# Mutations in a minibinder against DgoR

The target was the D-galactonate repressor DgoR from Enterobacteriaceae.

Target sequence: MTLNKTDRIVISLGKQIVSGKYVPGSALPAEAELCEEFETSRNIIREVFRSLMAKRLIEMKRYRGAFVAPRNQWNYLDTEVLQWVLENDYDRVLSAR

Starting binder sequence: SKELIQKYANRATELIRQYYEAVARSGSDEEREQALKNYLRKLEELLKEFAEAFAREIAEAAQ

Predicted complex (target, then binder):
């Protein structure tokens, strides 16, 4: 039941993307900044990026880094993505209340 | 609540199962694309239901 460091960072950034802290089209922090924030290596951050790309939550843009993908591209067949969407209650009607 | 989230996660998992069944029956890329569109439409409806149920849960807890 123990999550490794890569998994914990994927969950943290994934939830931030789904909740809108990083909005579609915006850039994630650079790898160096993420290494500092999560106190980890560039290899771990690259694994995190690969996982987030597999979930279709981010895109790598040549020369510009990682960007949050449009919501209609997210992999809603990935059960973690679905769980995060449900947990963050992502419905404009609910947040307007 | 954790129970409400799990209820709707279970329902979403059933939609995924239905999606894969439709893909397995399909004979063309267009049918597979339609299966995905149907799944996404149903998921959107489910998420709307979840948001309404969650709002009711919050309102009841505040009484």
């Amino acid at each position: 039941m123990t999550l490794n460091k890569t998994d914990r960072i994927v969950i943290s950034l994934g939830k931030q993307i789904v909740s809108g802290k990083y909005v579609p089209g915006s850039a994630l922090p650079a790898e160096a900044e993420l290494c500092e924030e999560f106190e980890t290596s560039r290899n771990i951050i690259r694994e995190v990026f690969r996982s987030l790309m597999a979930k279709r939550l981010i895109e790598m843009k040549r020369y510009r880094g990682a960007f949050v993908a449009p919501r209609n591209q997210w992999n809603y067949l990935d059960t973690e993505v679905l769980q995060w969407v449900l947990e963050n209650d992502y419905d404009r009607v609910l947040s307007a209340r | 609540s954790k129970e409400l989230i799990q209820k709707y996660a279970n329902r979403a998992t059933e939609l995924i199962r239905q999606y894969y069944e439709a893909v397995a029956r399909s004979g063309s890329d267009e049918e597979r694309e339609q299966a995905l569109k149907n799944y996404l439409r149903k998921l959107e409806e489910l998420l709307k239901e979840f948001a309404e149920a969650f709002a009711r849960e919050i309102a009841e807890a505040a009484q």

All structures and effects on binding were computed rather than measured.

## 1. I16M+L47E

In the starting binder, Ile16 on helix 1 rested against target Leu77 and Leu82, and Leu47 on helix 2 against target Leu86. With both mutations made, binding was predicted to be poorer, and the starting design remained the parent sequence.

The mutant could not be placed reliably on the target. A charged glutamate facing a leucine was a plausible cause, although the methionine may also have contributed.

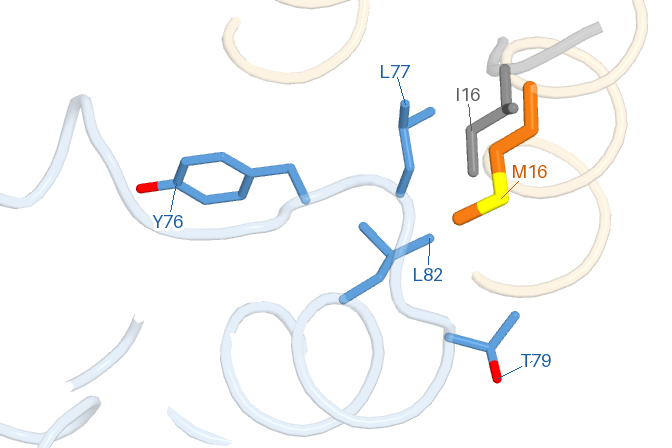
I16M beside target Tyr76, Leu77, Thr79 and Leu82, with the old side chain gray, the new one orange and the target's residues blue. In every panel, a dashed line is a polar contact in that particular model; the discussion ignores those that don't recur across predictions.

## 2. I5N+Y20Q

On binder helix 1, Ile5 lay against target Glu87, while Tyr20 only grazed target Leu77. The prediction for I5N+Y20Q: a worse binder, which was set aside.

No dependable model of the complex emerged. Both replacements were more polar, and losing the nonpolar contact of Ile5 may have mattered more, given how little Tyr20 touched.

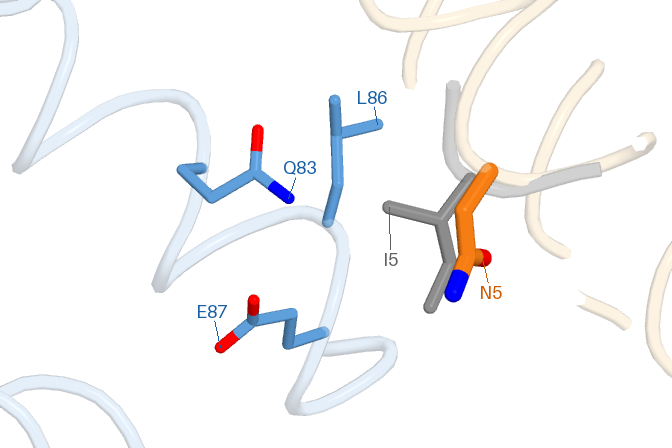
I5N, overlaid on the parent's pose, near target Gln83, Leu86 and Glu87.

## 3. A9L

A single change was made to binder helix 1 at Ala9, which scarcely reached target Gln83 and Leu86. The predicted outcome for binding was a large improvement, and the mutant became the parent sequence.

Leu9 settled against target Leu82, Gln83 and Leu86, and binder Ile58 gained a contact with target Leu94. The longer side chain probably filled a largely hydrophobic space that alanine had left open.

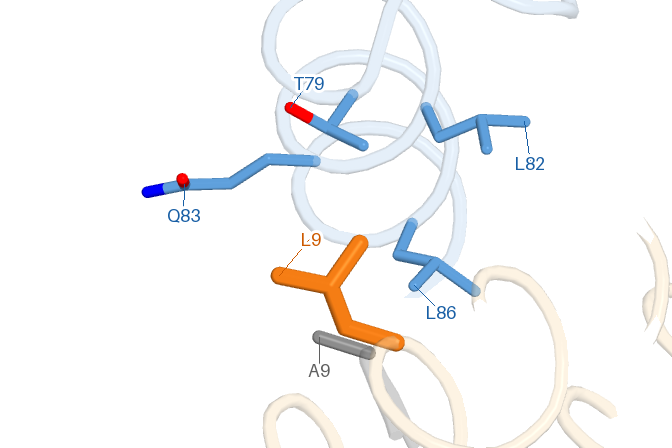
A9L with target Thr79, Leu82, Gln83 and Leu86.

## 4. T13K+L47F

Binder Thr13, on helix 1, had only marginal contact with target Thr79, and binder Leu47 sat against target Val85 and Leu86. The mutant's affinity was estimated to be higher than that of the parent sequence, and both mutations were carried forward.

Lys13 packed against target Thr79, while Phe47 kept the leucine's partners. Either lysine's longer reach or the broader face of the aromatic ring could have improved the fit.

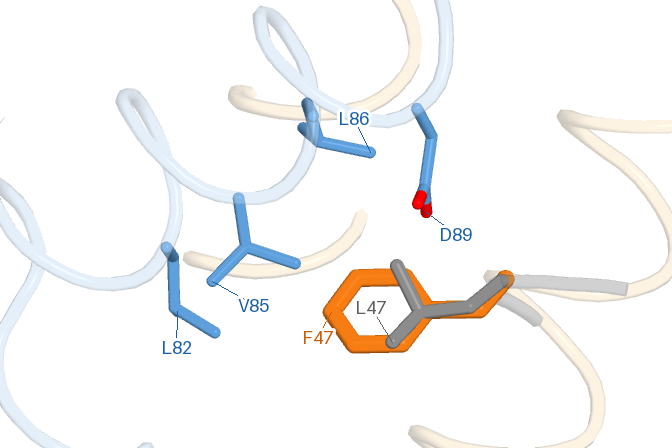
L47F with target Leu82, Val85, Leu86 and Asp89.

## 5. Y39E+F50Y

On binder helix 2, Tyr39 hydrogen-bonded to the backbone of target Tyr76 and packed against that residue and Leu77. Binder Phe50 touched target Leu86 and Asp89. With both replaced, binding was expected to be far poorer, so the parent sequence stood.

The bound arrangement was too uncertain to read. Glutamate could supply neither the ring nor the hydroxyl of Tyr39, a likely cost, but crowding from the added hydroxyl at position 50 could not be excluded.

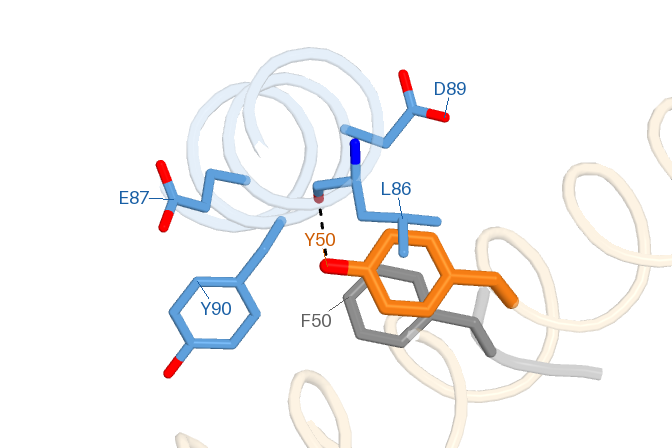
F50Y with target Leu86, Glu87, Asp89 and Tyr90.

## 6. A51R+F54A

Further along binder helix 2, Ala51 had no stable partner, and Phe54 lay across target Tyr90, Val93 and Leu94. The computed result for A51R+F54A: a far better binder, adopted as the parent sequence.

Arg51 formed a salt bridge with target Asp89 and packed against it and Val93. Ala54 still touched target Tyr90 and Val93, and Tyr90 gained a hydrogen bond from binder Glu57 and a contact with binder Ile58. The charge pair may have helped, as may the room left by removing the ring; neither mutation was tested alone.

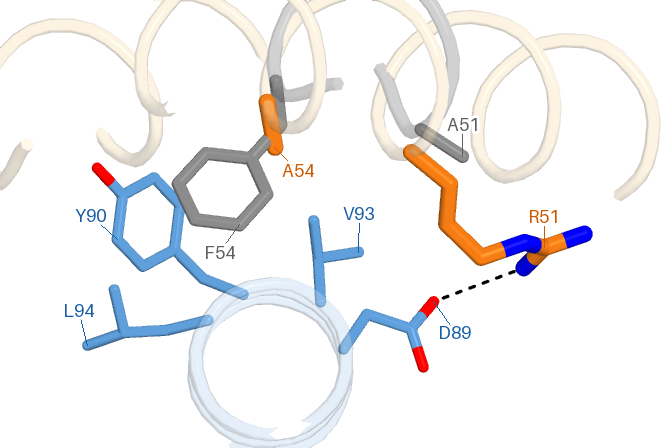
F54A and A51R with target Asp89, Tyr90, Val93 and Leu94.

## 7. A62K

Lysine was introduced near the end of binder helix 2, where Ala62 made no lasting contact with the target. The modelled outcome was essentially no change in binding, and the mutation was not kept.

Lys62 came close to target Arg97. Two positive charges offered no attraction, and the lysine's flexibility may have limited any repulsion.

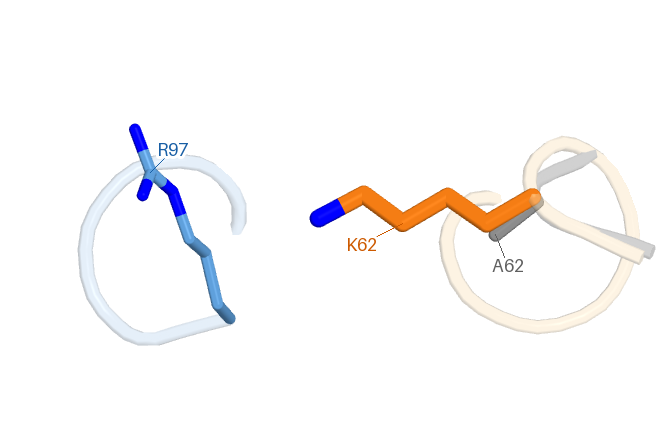
A62K with target Arg97.

## 8. L9R+Y39K

Binder Leu9 contacted target Leu82, Gln83 and Leu86, while binder Tyr39 held target Tyr76 and Leu77. The mutant's estimated affinity was far below that of the parent sequence, which was retained.

Arg9 hydrogen-bonded to target Gln83 and kept Leu86 but lost Leu82. Lys39 merely brushed target Leu77, without the backbone hydrogen bond. Nearby, binder Ala12 and Phe47 replaced Leu43 against target Leu82. Placing two charges on a mostly nonpolar surface probably cost more than this repacking recovered.

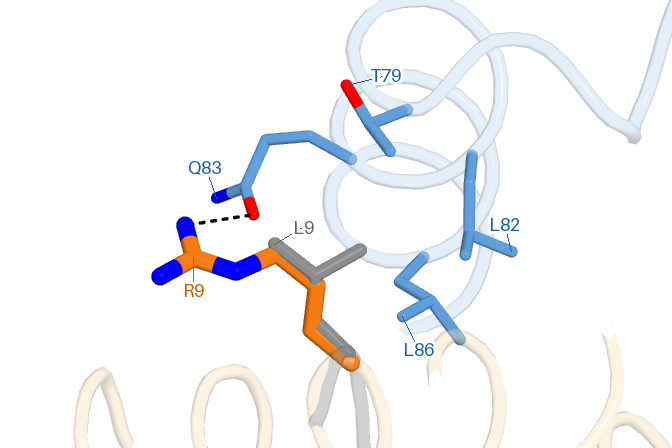
L9R with target Thr79, Leu82, Gln83 and Leu86.

## 9. L4K+A54L

Leu4, on binder helix 1, skimmed target Tyr90, and binder Ala54 sat against target Tyr90 and Val93. With these mutations made, binding was predicted to be poorer, and neither was kept.

Lys4 found no steady partner. Leu54 retained alanine's contacts, but target Tyr90 lost its hydrogen bond with binder Glu57 and its packing with binder Ile58. This suggested that bulk at position 54 kept those neighbors away from the tyrosine.

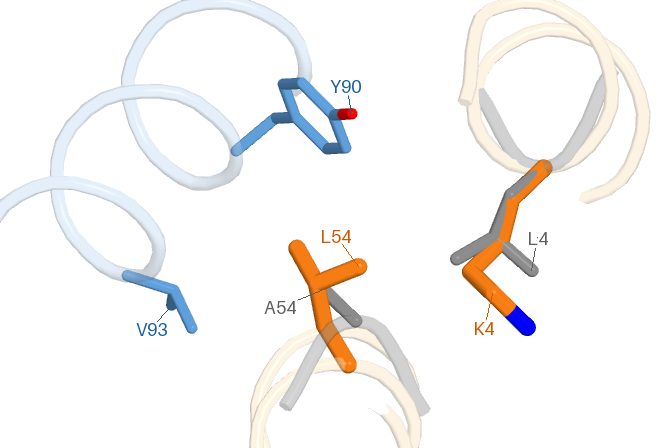
A54L and L4K with target Tyr90 and Val93.

## 10. L9W+A54M

Two binder residues were enlarged: Leu9, which faced target Leu82, Gln83 and Leu86, and Ala54, which faced target Tyr90 and Val93. The prediction: a much worse binder, leaving the parent sequence in place.

Trp9 kept the leucine's partners and added a hydrogen bond to the backbone of target Thr79. Met54 extended to target Asp89, while binder Arg51 lost its packing against Asp89 and Val93, and binder Phe50 came off target Tyr90. The larger side chains appeared to gain contacts at their neighbors' expense.

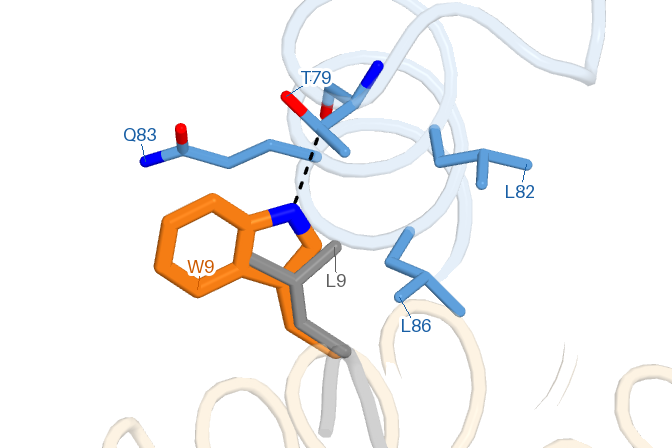
L9W with target Thr79, Leu82, Gln83 and Leu86.

## 11. Y39F+L43F

Two changes were made to binder helix 2, at Tyr39, which engaged target Tyr76 and Leu77, and at Leu43, which touched target Tyr76 and Leu82. The computed outcome was a steep decline in binding, and the mutant was dropped.

Phe39 kept target Leu77 but lost both the hydrogen bond and the packing with Tyr76. Phe43 retained the leucine's partners, and binder Tyr20 replaced Tyr19 against target Leu77. The missing hydroxyl was a likely cause, though extra bulk at position 43 may have shared the blame.

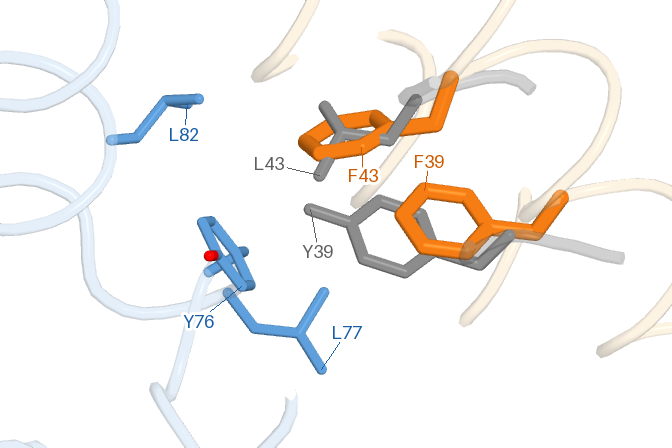
L43F and Y39F with target Tyr76, Leu77 and Leu82.

## 12. L9T+I58E

Binder Leu9 lay against target Leu82, Gln83 and Leu86, and Ile58, on binder helix 2, against target Tyr90, Val93, Leu94 and Arg97. The mutant's affinity was estimated to be lower than that of the parent sequence, so it was not adopted.

Thr9 hardly reached target Gln83 and Leu86. Glu58 kept only target Leu94 and Arg97, with no salt bridge seen despite the arginine's opposite charge. Reduced hydrophobic packing at either site could have explained the decline.

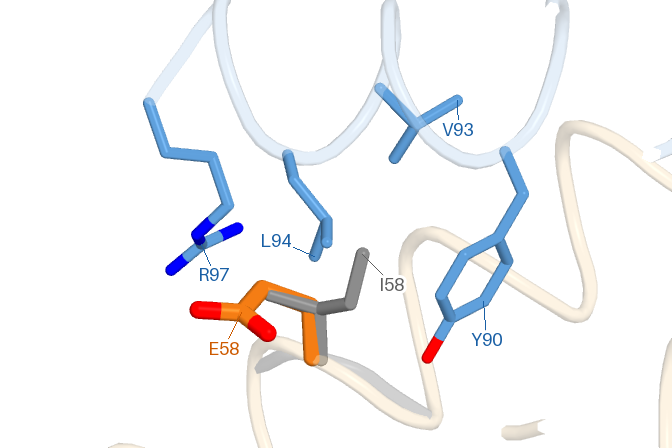
I58E with target Tyr90, Val93, Leu94 and Arg97.

## 13. L40Y+A54Q

On binder helix 2, Leu40 lightly touched target Tyr76, and Ala54 met target Tyr90 and Val93. With both mutated, binding was expected to be weaker, and the parent sequence stayed.

The binder shifted on the target. Tyr40 packed against target Tyr76 and Arg97 and hydrogen-bonded to the latter, while Gln54 had no stable contact. Binder Ser1 and Ile5 lost target Tyr90, and binder Tyr8 lost target Leu86. The new interactions apparently did not repay these losses along helix 1.

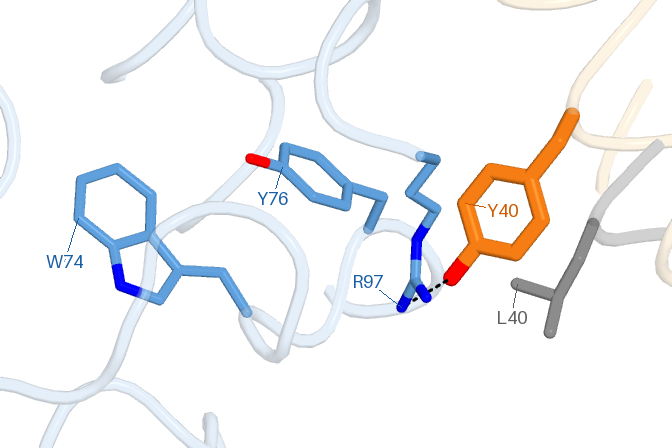
L40Y with target Trp74, Tyr76 and Arg97.

## 14. L9S+F47L

Binder Leu9 packed against target Leu82, Gln83 and Leu86, and binder Phe47 against target Val85 and Leu86. The prediction for L9S+F47L: no appreciable change in binding. The parent sequence was kept.

Ser9 traded packing for a hydrogen bond to target Gln83, Leu47 held the same partners as phenylalanine, and binder Ile16 picked up target Leu82. These gains may have compensated, but the contacts did not fully explain the tolerance for serine, given leucine's large advantage over alanine.

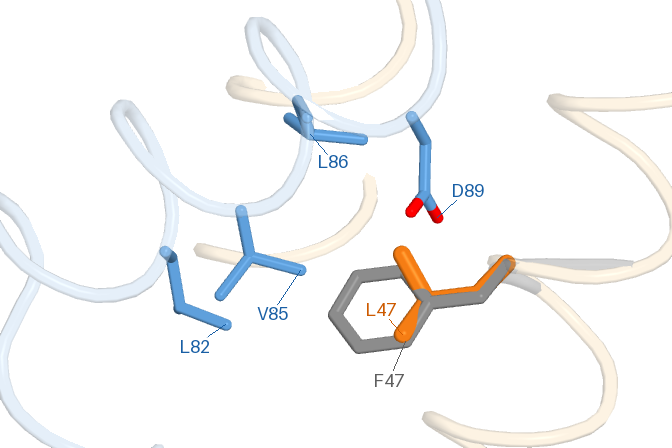
F47L with target Leu82, Val85, Leu86 and Asp89.

## 15. Y20W

A larger ring was placed on binder helix 1 at Tyr20, which made only glancing contact with target Leu77. The predicted outcome was about the same binding, and the mutation was not carried forward.

Trp20 touched that leucine just as faintly. The position probably lay too near the rim of the interface for the added size to matter.

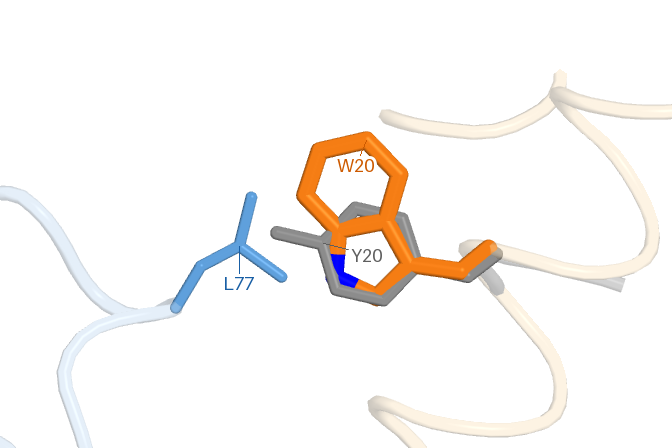
Y20W with target Leu77.

## 16. F47L+A54L

Binder Phe47 covered target Val85 and Leu86, and binder Ala54 adjoined target Tyr90 and Val93. The mutant's estimated affinity fell below that of the parent sequence, which again stood.

Both leucines preserved those contacts, but target Tyr90 lost its hydrogen bonds with binder Ser1 and Glu57 and its packing with binder Ile58. The similar disruption in mutant 9, and the tolerance of F47L in mutant 14, pointed to Leu54 as the likelier cause.

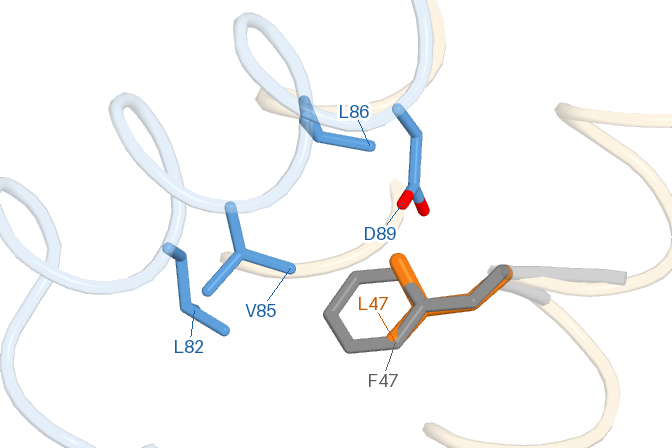
F47L with target Leu82, Val85, Leu86 and Asp89.

## 17. S1A

Ser1, in the loop at the binder's N-terminus, made a backbone hydrogen bond to target Tyr90. With alanine there, binding was predicted to be comparable, and the parent sequence was unchanged.

Ala1 packed against target Tyr90 instead. Binder Glu57 also gained packing on that ring, while binder Ile5 lost it. These small exchanges seemed to cancel out.

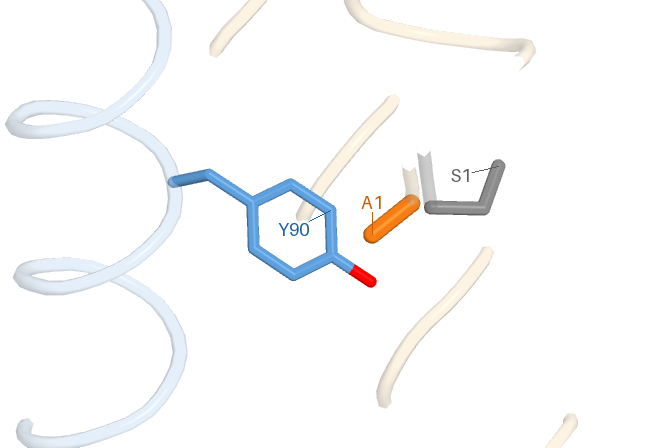
S1A with target Tyr90.

## 18. Y8W+L40E

Tyr8, on binder helix 1, leaned on target Leu86, while binder Leu40 just reached target Tyr76. The computed result for Y8W+L40E: little or no change in binding. Neither mutation was retained.

Trp8 only grazed target Leu86, and Glu40 had no regular partner. Binder Leu4 and Ile16 gained contacts with target Tyr90 and Leu82, respectively, which may have offset modest losses at the edge of the interface.

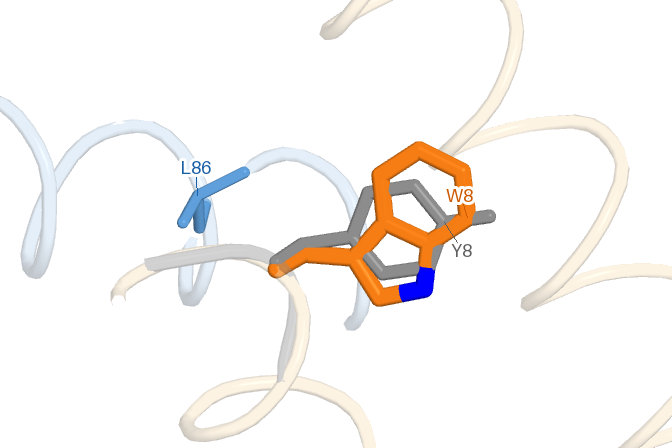
Y8W with target Leu86.

## The best design

Mutant 6 ranked best overall, carrying A9L+T13K+L47F+A51R+F54A. It was predicted to bind far better than the starting design, and its interface was modelled with confidence.

Final binder sequence: SKELIQKYLNRAKELIRQYYEAVARSGSDEEREQALKNYLRKLEELFKEFREAAAREIAEAAQ

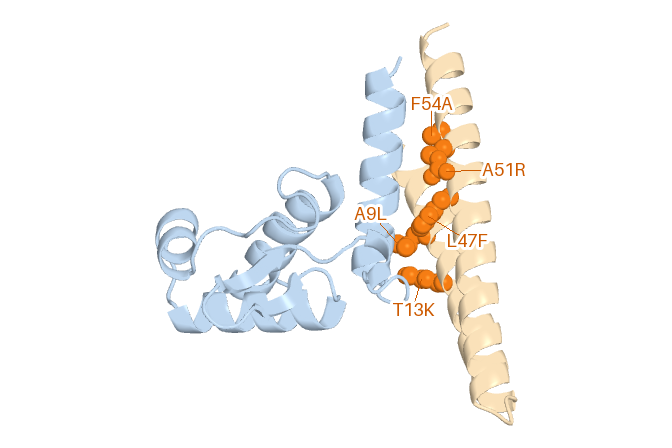
The whole final complex, with the target pale blue, the binder pale orange and the side chains that differ from the start as orange spheres.

## What DgoR wanted from a binder

The predictions favored hydrophobic cover for target Leu82, Val85 and Leu86, supplied mainly by binder Leu9, Leu43, Phe47 and Phe50. Leucine at position 9 was the only gain traced to a single mutation. Mutants with arginine, tryptophan or threonine there fared worse, each alongside a second change, while serine paired with Leu47 was tolerated.

At the target's Tyr76 and Leu77 loop, the predictions favored binder Tyr39, with a ring for packing and a hydroxyl for the backbone, supported by binder Ile16 and Tyr19. Every mutant lacking it ranked far worse, although all carried another mutation.

Around target Asp89, Tyr90 and Val93, the preferred binder residues were Arg51 for the salt bridge, Glu57 for a hydrogen bond, hydrophobic Ile58 and a small Ala54. The changes tried at binder positions 1, 8, 20 and 62 made little difference. As far as paired mutations could show, the predictions favored avoiding larger side chains at position 54, loss of the hydroxyl at 39, and charged residues at packing positions 9, 39, 47 and 58.